A binder for this site on the DUF7736 domain-containing protein from Alphaproteobacteria had to meet two chemical demands at once: covering exposed nonpolar side chains, and accommodating the polar groups of the helices and loops that carried them. The problem was approached by making replacements in an antibody Fv and comparing each mutant with the parent, the best design up to that point. All structures and binding outcomes were computational predictions, and none was measured.

Target sequence: MAETHEFPTLEVATAMTGIALCSTSISRMHEIATVLAGHDVWTHELGHRETMDAIGAHARIGLPDMPTRHEAEANWKAAAEKATSAYGDTVTVTRGTMQRSADPVSTLAGMMNKPAA

Starting Fv: VH: QVQLVESGGGLIQPGGSLRLSCAVSGFTLSEYFITWVRQAPGKGLEWVSVIQKTRLPLYADSVVGRFTISRDNSKNTLYLQMNSLRAEDTAVYYCASSHPERRYFFYLDYWGQGTLVTVSS VL: DIQMTQSPSTLSASVGDRVTITCRASQSGYKLSAWYQQKPGKAPKLLIYDATTLGSGVPSRFSGSGSGTEFTLTISSLQPDDFATYYCQQHGPGRDPTFGQGTKVDIK

This is the structural model for those sequences.
Amino acid sequence: MAETHEFPTLEVATAMTGIALCSTSISRMHEIATVLAGHDVWTHELGHRETMDAIGAHARIGLPDMPTRHEAEANWKAAAEKATSAYGDTVTVTRGTMQRSADPVSTLAGMMNKPAA
Amino acid sequence: QVQLVESGGGLIQPGGSLRLSCAVSGFTLSEYFITWVRQAPGKGLEWVSVIQKTRLPLYADSVVGRFTISRDNSKNTLYLQMNSLRAEDTAVYYCASSHPERRYFFYLDYWGQGTLVTVSS
Amino acid sequence: DIQMTQSPSTLSASVGDRVTITCRASQSGYKLSAWYQQKPGKAPKLLIYDATTLGSGVPSRFSGSGSGTEFTLTISSLQPDDFATYYCQQHGPGRDPTFGQGTKVDIK
Repeated sequence: MAETHEFPTLEVATAMTGIALCSTSISRMHEIATVLAGHDVWTHELGHRETMDAIGAHARIGLPDMPTRHEAEANWKAAAEKATSAYGDTVTVTRGTMQRSADPVSTLAGMMNKPAA
Repeated sequence: QVQLVESGGGLIQPGGSLRLSCAVSGFTLSEYFITWVRQAPGKGLEWVSVIQKTRLPLYADSVVGRFTISRDNSKNTLYLQMNSLRAEDTAVYYCASSHPERRYFFYLDYWGQGTLVTVSS
Repeated sequence: DIQMTQSPSTLSASVGDRVTITCRASQSGYKLSAWYQQKPGKAPKLLIYDATTLGSGVPSRFSGSGSGTEFTLTISSLQPDDFATYYCQQHGPGRDPTFGQGTKVDIK
């Protein structure tokens, strides 16, 4: 039995691409990222590109017509229109099934340990 | 040395708009997280908005849809566009940043002096 | 979100006193906490990060401890320069970067 949630399409597309296609709150982004992944996503992980790219790739299996990061970077207005044309203003998302690939404390430590030399 | 200088505060009526600026020197804005934190008179600190390395701005629930954080990398300046202002937005607004070596946004090493926004009829 | 509660809200102390301020989170945090000092009319200053690490230029009379749901800031011998308001901040799963409500340290 697949758990489903309804979210604004542009907020889901923002989470999947990492590019702002709309205004969103940090608490809403935590909620959406957690559902897309199927596990808790920590605040610092929202800024960790590898983590969010993996979540976006996983979510794309069920949402294949969402804009890509490249499309969103190139033209965010066109990417936003692509998302809403494909899925309407709200989209039903099935909870993801990812296994956490890294301990979130380890991810934070890596982010904290790297001064540019 | 790192320096952040806020400007653009003032007195505005409810429903009005203001744009705050945060001029940054001592590091390159595009490489680091910059945060807006506000403090109502006689009250505590409240996180408002952050712009991340991935260019994904995030907002507190109390301001989402009304405030927009943006940056101009050529001027090393961050902006906070505040629309539909209400009395509860009255506060000193600080911009703040983590030390570059931390590469994250929640420990705030550097703070500006703040700029006062008063929203009153 | 996880709620952060500081205690006490206000305390009065004399120069030389040992002062302890506690910050509690509604769920187990980790060692991902910070403390800030703010004097009237000034911006906050980072004192402690990662629960126990002193910020740059912070006097050794300040120390931090704790993990999980409870974190403590201690000033071993209060100085005139330490009369200020102190804020905790904590990070963890599902948290916004929020601050405690503050603890004002007044001269007795």

Numbering runs sequentially along each chain, without an antibody scheme. Binder residues are marked VH or VL; unmarked residues belong to the target.

The first replacement was VH Y59N in CDR-H2, where the tyrosine formed backbone-to-backbone hydrogen bonds with Thr24 and Ile26. The mutant underperformed in silico. VH Asn59 kept these bonds and added one to the Thr24 backbone, while VL His91 lost a hydrogen bond to His44. The local contacts did not explain the decline.

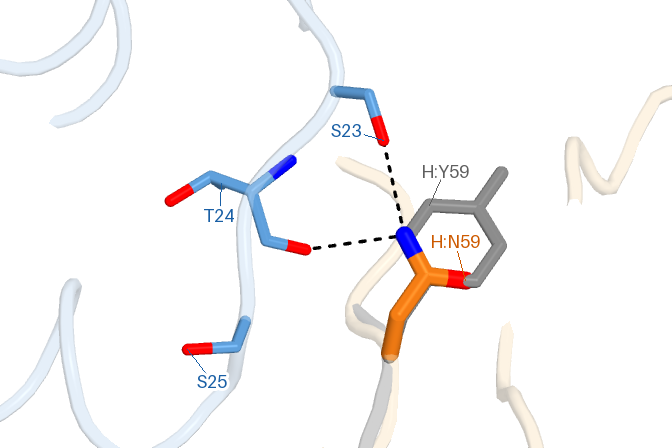
VH Y59N beside Ser23, Thr24 and Ser25, with the old side chain gray, the new one orange and target residues blue. These views use one predicted model apiece and draw its polar contacts as dashes; the text counts only contacts that most of the models share.

VH Y104H in CDR-H3 was paired with VL D96S in CDR-L3; the tyrosine had rested on Met112 and the aspartate on Ile26. Together they outperformed the parent in silico and were carried forward. VH His104 reached both Leu108 and Met112, and VL Ser96 only grazed Ile26, Ser27 and His30. VL Pro93 and VL Pro97 also gained packing on Asp40 and Thr43, respectively. Removing a charge from beside an isoleucine may have helped, but neither replacement was tested alone.

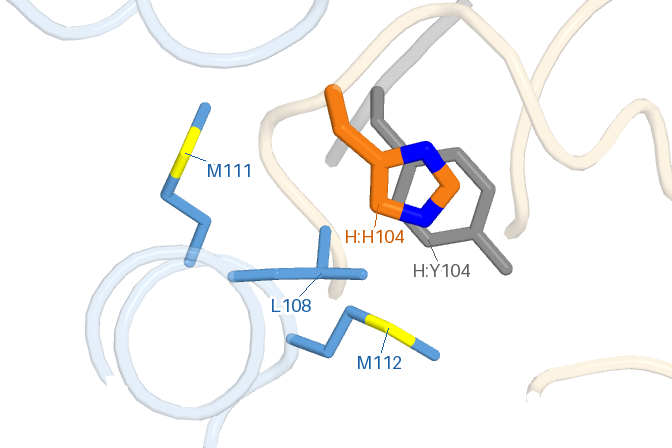
VH Y104H near Leu108, Met111 and Met112.

The next mutant combined VL L32S and VL S96F. The CDR-L1 leucine lay against Trp42 and Leu108, whereas the serine made only the light contacts just described. In silico, the pair underperformed. VL Phe96 packed against Ile26, but VL Ser32 lost Trp42 and scarcely reached Leu108. Uncovering this hydrophobic patch was a plausible cost, although the phenylalanine could have contributed.

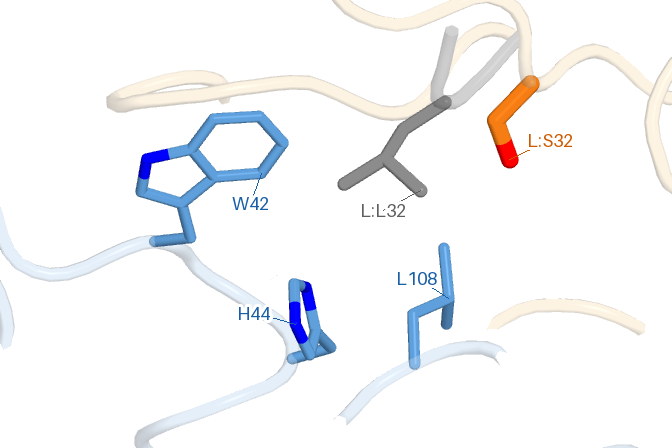
VL L32S with Trp42, His44 and Leu108.

VL Y30F removed the hydroxyl from a CDR-L1 ring that leaned on Trp42. Predicted performance was about the same, and the parent was kept. VL Phe30 made no persistent target contact, suggesting that this ring's packing contributed little.

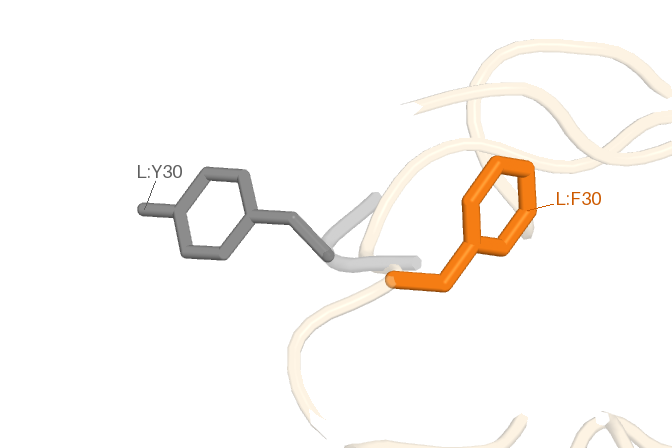
VL Y30F, with the old binder overlaid on the new pose and no target residue close enough to draw.

VH Y59N was then combined with the framework replacement VL Y49V. The VH tyrosine bonded through its backbone to Thr24 and Ile26, and the VL tyrosine touched Met112. This mutant underperformed the parent in silico. VL Val49 retained Met112, but VH Asn59 held only Ile26 by a backbone-to-backbone bond, alongside another hydrogen bond to the Thr24 backbone. VH Arg103 lost its backbone bond to Met111, and VH Arg55 approached the like-charged Arg69. The asparagine was the likelier cause, having been unfavorable alone.

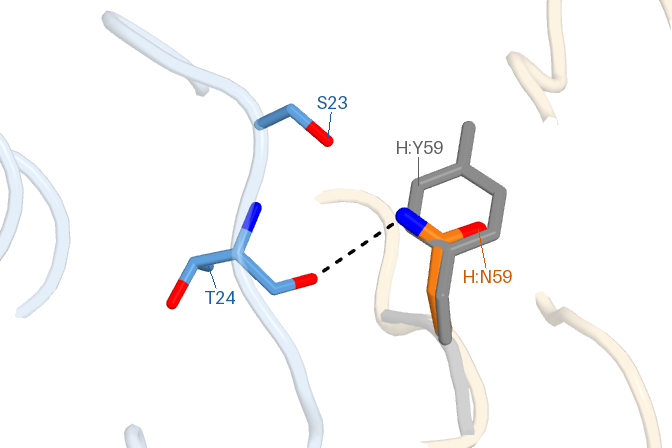
VH Y59N beside Ser23 and Thr24 in the double mutant.

VL R95L replaced a CDR-L3 arginine whose backbone hydrogen-bonded to His30 and Thr43. The mutant performed on a par with the parent and was set aside. VL Leu95 kept the bond to Thr43 but not that to His30, so the positive charge appeared dispensable.

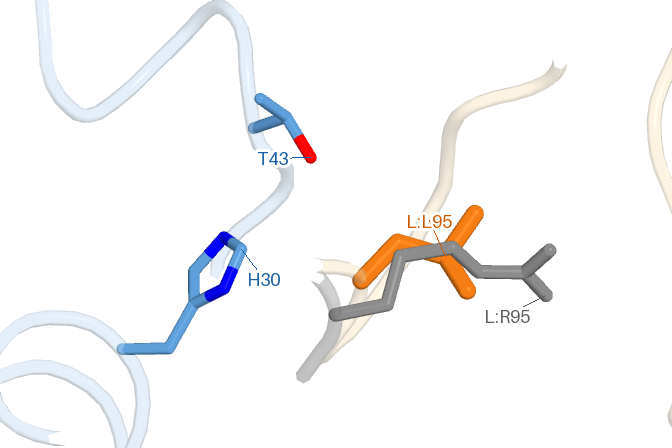
VL R95L with His30 and Thr43.

VH Y59T returned to the tyrosine paired with the Thr24 and Ile26 backbone. It left the prediction essentially unchanged and was not adopted. VH Thr59 bonded only to Ile26, while VH Leu56 gained a backbone bond to Gly18. The aromatic ring was apparently unnecessary. Threonine's preference for extended backbones might explain why it was tolerated where asparagine was not.

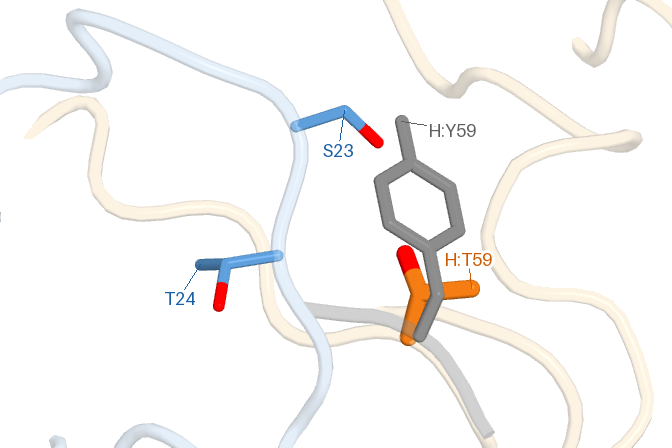
VH Y59T beside Ser23 and Thr24.

In CDR-H2, VH R55G removed an arginine that merely brushed Gly18 and Ala20. The mutant outperformed its parent in silico and succeeded it. VH Gly55 had no lasting target contact, and the only gain was packing of VH Arg103 on Met111. The contacts thus explained little; glycine may have eased the loop's turn or removed a poorly placed charge.

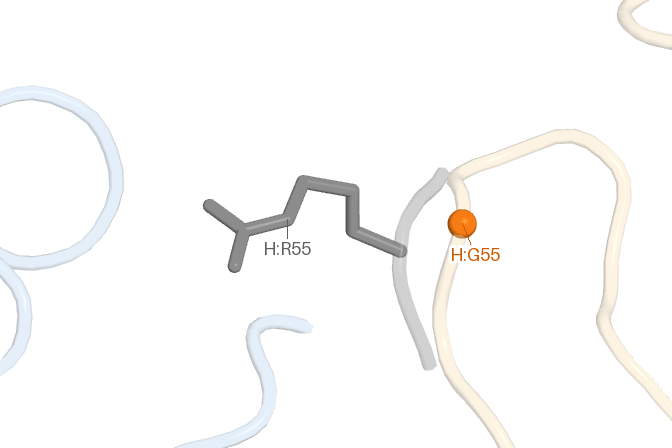
VH R55G, with no target residue close enough to draw.

VL K31M altered a CDR-L1 lysine that had no stable contact with the target. No appreciable change followed in silico, and the parent stood. VL Met31 was equally unengaged, so its nonpolar side chain probably had nothing to bury against.

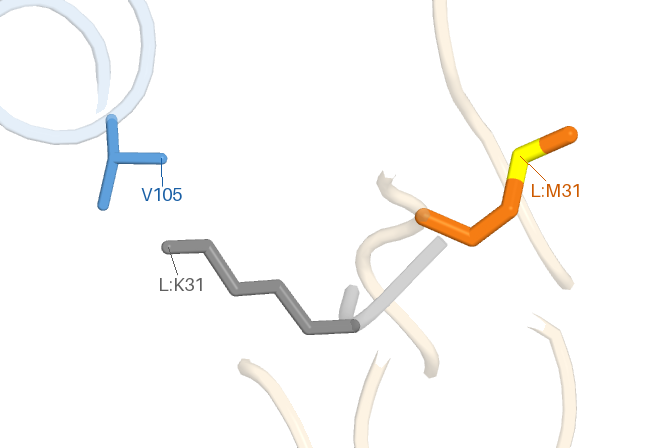
VL K31M near Val105.

VH L58I exchanged a CDR-H2 leucine, packed against Ile26 and Met29, for its isomer. The mutant underperformed in silico by a wide margin. VH Ile58 kept Ile26 but lost Met29; VH Phe105 also left Ile26, and VH Arg103 drew near the like-charged Lys114. Isoleucine branches closer to the backbone, which probably spoiled the fit despite its similar hydrophobicity.

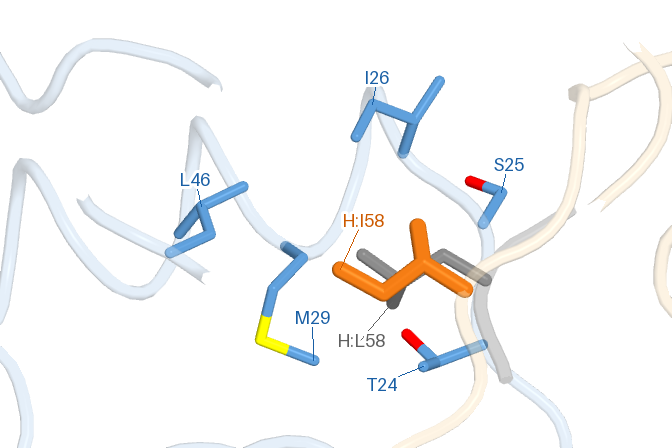
VH L58I among Thr24, Ser25, Ile26, Met29 and Leu46.

VH P100F placed an aromatic ring at a CDR-H3 proline that did not consistently touch the target. The result matched the parent, which was retained. VH Phe100 also found no steady partner, so the added bulk seemingly went unused.

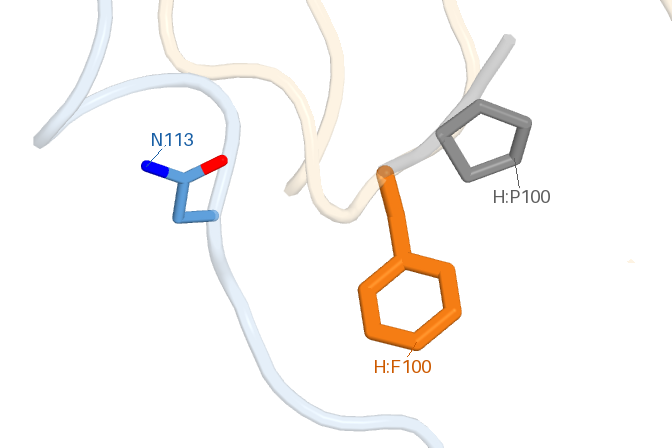
VH P100F near Asn113.

Further along that loop, VH R102L replaced an arginine in glancing contact with Met111 and Met112. Performance in silico stayed roughly level, and the replacement was dropped. VH Leu102 did pack on Met112, but this contact was perhaps too peripheral to matter.

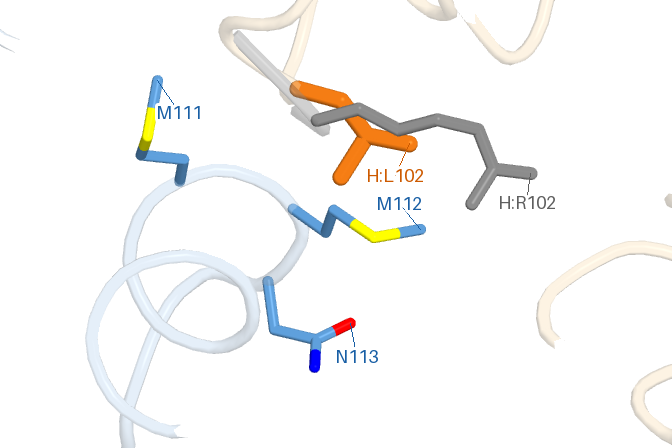
VH R102L with Met111, Met112 and Asn113.

VH Q52F changed a CDR-H2 glutamine that just reached Leu46 and Gly47. This mutant far outperformed the parent in silico and took its place. VH Phe52 packed against both residues, while VH Thr54 gained Arg49 and VH Leu58 gained Thr24. Some packing was lost, including that of VH Phe33 on Gly47. Because glycine leaves a helix surface open, a flat ring could probably settle there and cover the adjoining leucine better than a polar amide.

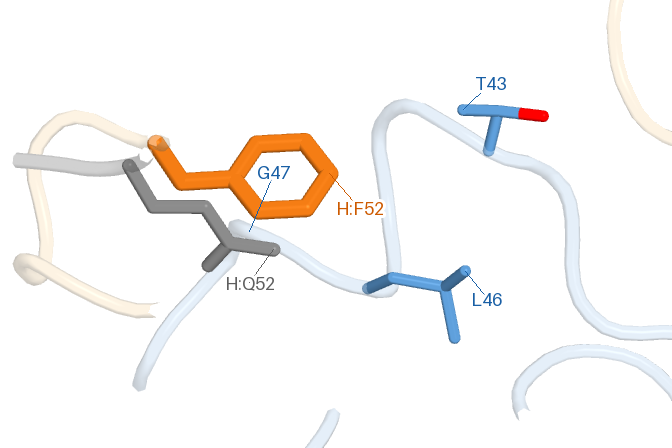
VH Q52F with Thr43, Leu46 and Gly47.

VL S96H enlarged the serine that skimmed Ile26, Ser27 and His30. It neither outperformed nor underperformed appreciably, so the serine stayed. VL His96 packed on Ile26 and bonded to His30 through its backbone, but VL Gly94 and VL Arg95 lost their bonds to His30, as did VH Asp61 to Ser27. Gains and losses may have cancelled.

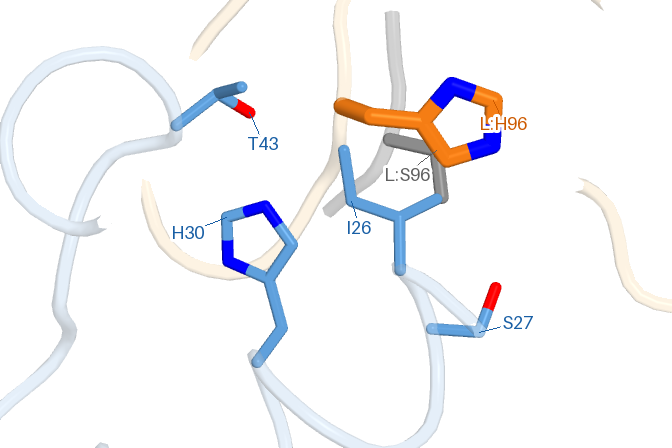
VL S96H with Ile26, Ser27, His30 and Thr43.

VH L58A was combined with VL G94A. The leucine contacted Thr24, Ile26 and Met29, and the CDR-L3 glycine bonded through its backbone to His30. The double mutant underperformed in silico. VL Ala94 preserved its bond, whereas VH Ala58 retained only Ile26, and VH Leu56 picked up Ile19 and Met29. Loss of the leucine was the likelier cause, consistent with the isoleucine mutant, though the two replacements were not separated.

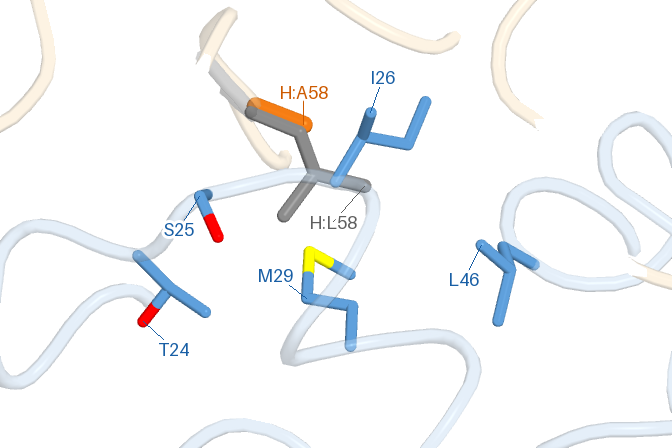
VH L58A among Thr24, Ser25, Ile26, Met29 and Leu46.

The best design overall carried VH Q52F, VH R55G, VH Y104H and VL D96S. It far outperformed the starting Fv in silico, and its interface was predicted with confidence.

Final Fv: VH: QVQLVESGGGLIQPGGSLRLSCAVSGFTLSEYFITWVRQAPGKGLEWVSVIFKTGLPLYADSVVGRFTISRDNSKNTLYLQMNSLRAEDTAVYYCASSHPERRHFFYLDYWGQGTLVTVSS VL: DIQMTQSPSTLSASVGDRVTITCRASQSGYKLSAWYQQKPGKAPKLLIYDATTLGSGVPSRFSGSGSGTEFTLTISSLQPDDFATYYCQQHGPGRSPTFGQGTKVDIK

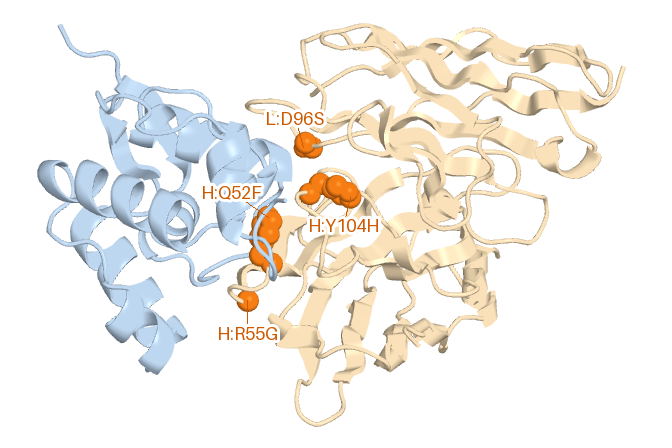
The final complex, with the target pale blue, the binder pale orange and side chains differing from the start as orange spheres.

Taken together, the predictions favored precise hydrophobic packing from CDR-H2: an aromatic ring at VH 52 over Leu46 and Gly47, and leucine at VH 58 against Ile26 and Met29. These flanked a polar anchor in which the VH 59 backbone paired with Thr24 and Ile26, and VH Asp61 bonded to Ser25 and Ser27. Glycine was preferred to arginine at VH 55, and histidine at VH 104 was favored jointly with an uncharged residue at VL 96. More tentatively, Trp42 called for a nonpolar partner at VL 32. The choices to avoid were isoleucine and probably alanine at VH 58, and asparagine at VH 59. Nonpolar replacements at loosely engaged positions such as VL 31, VH 100 and VH 102 brought no predicted benefit.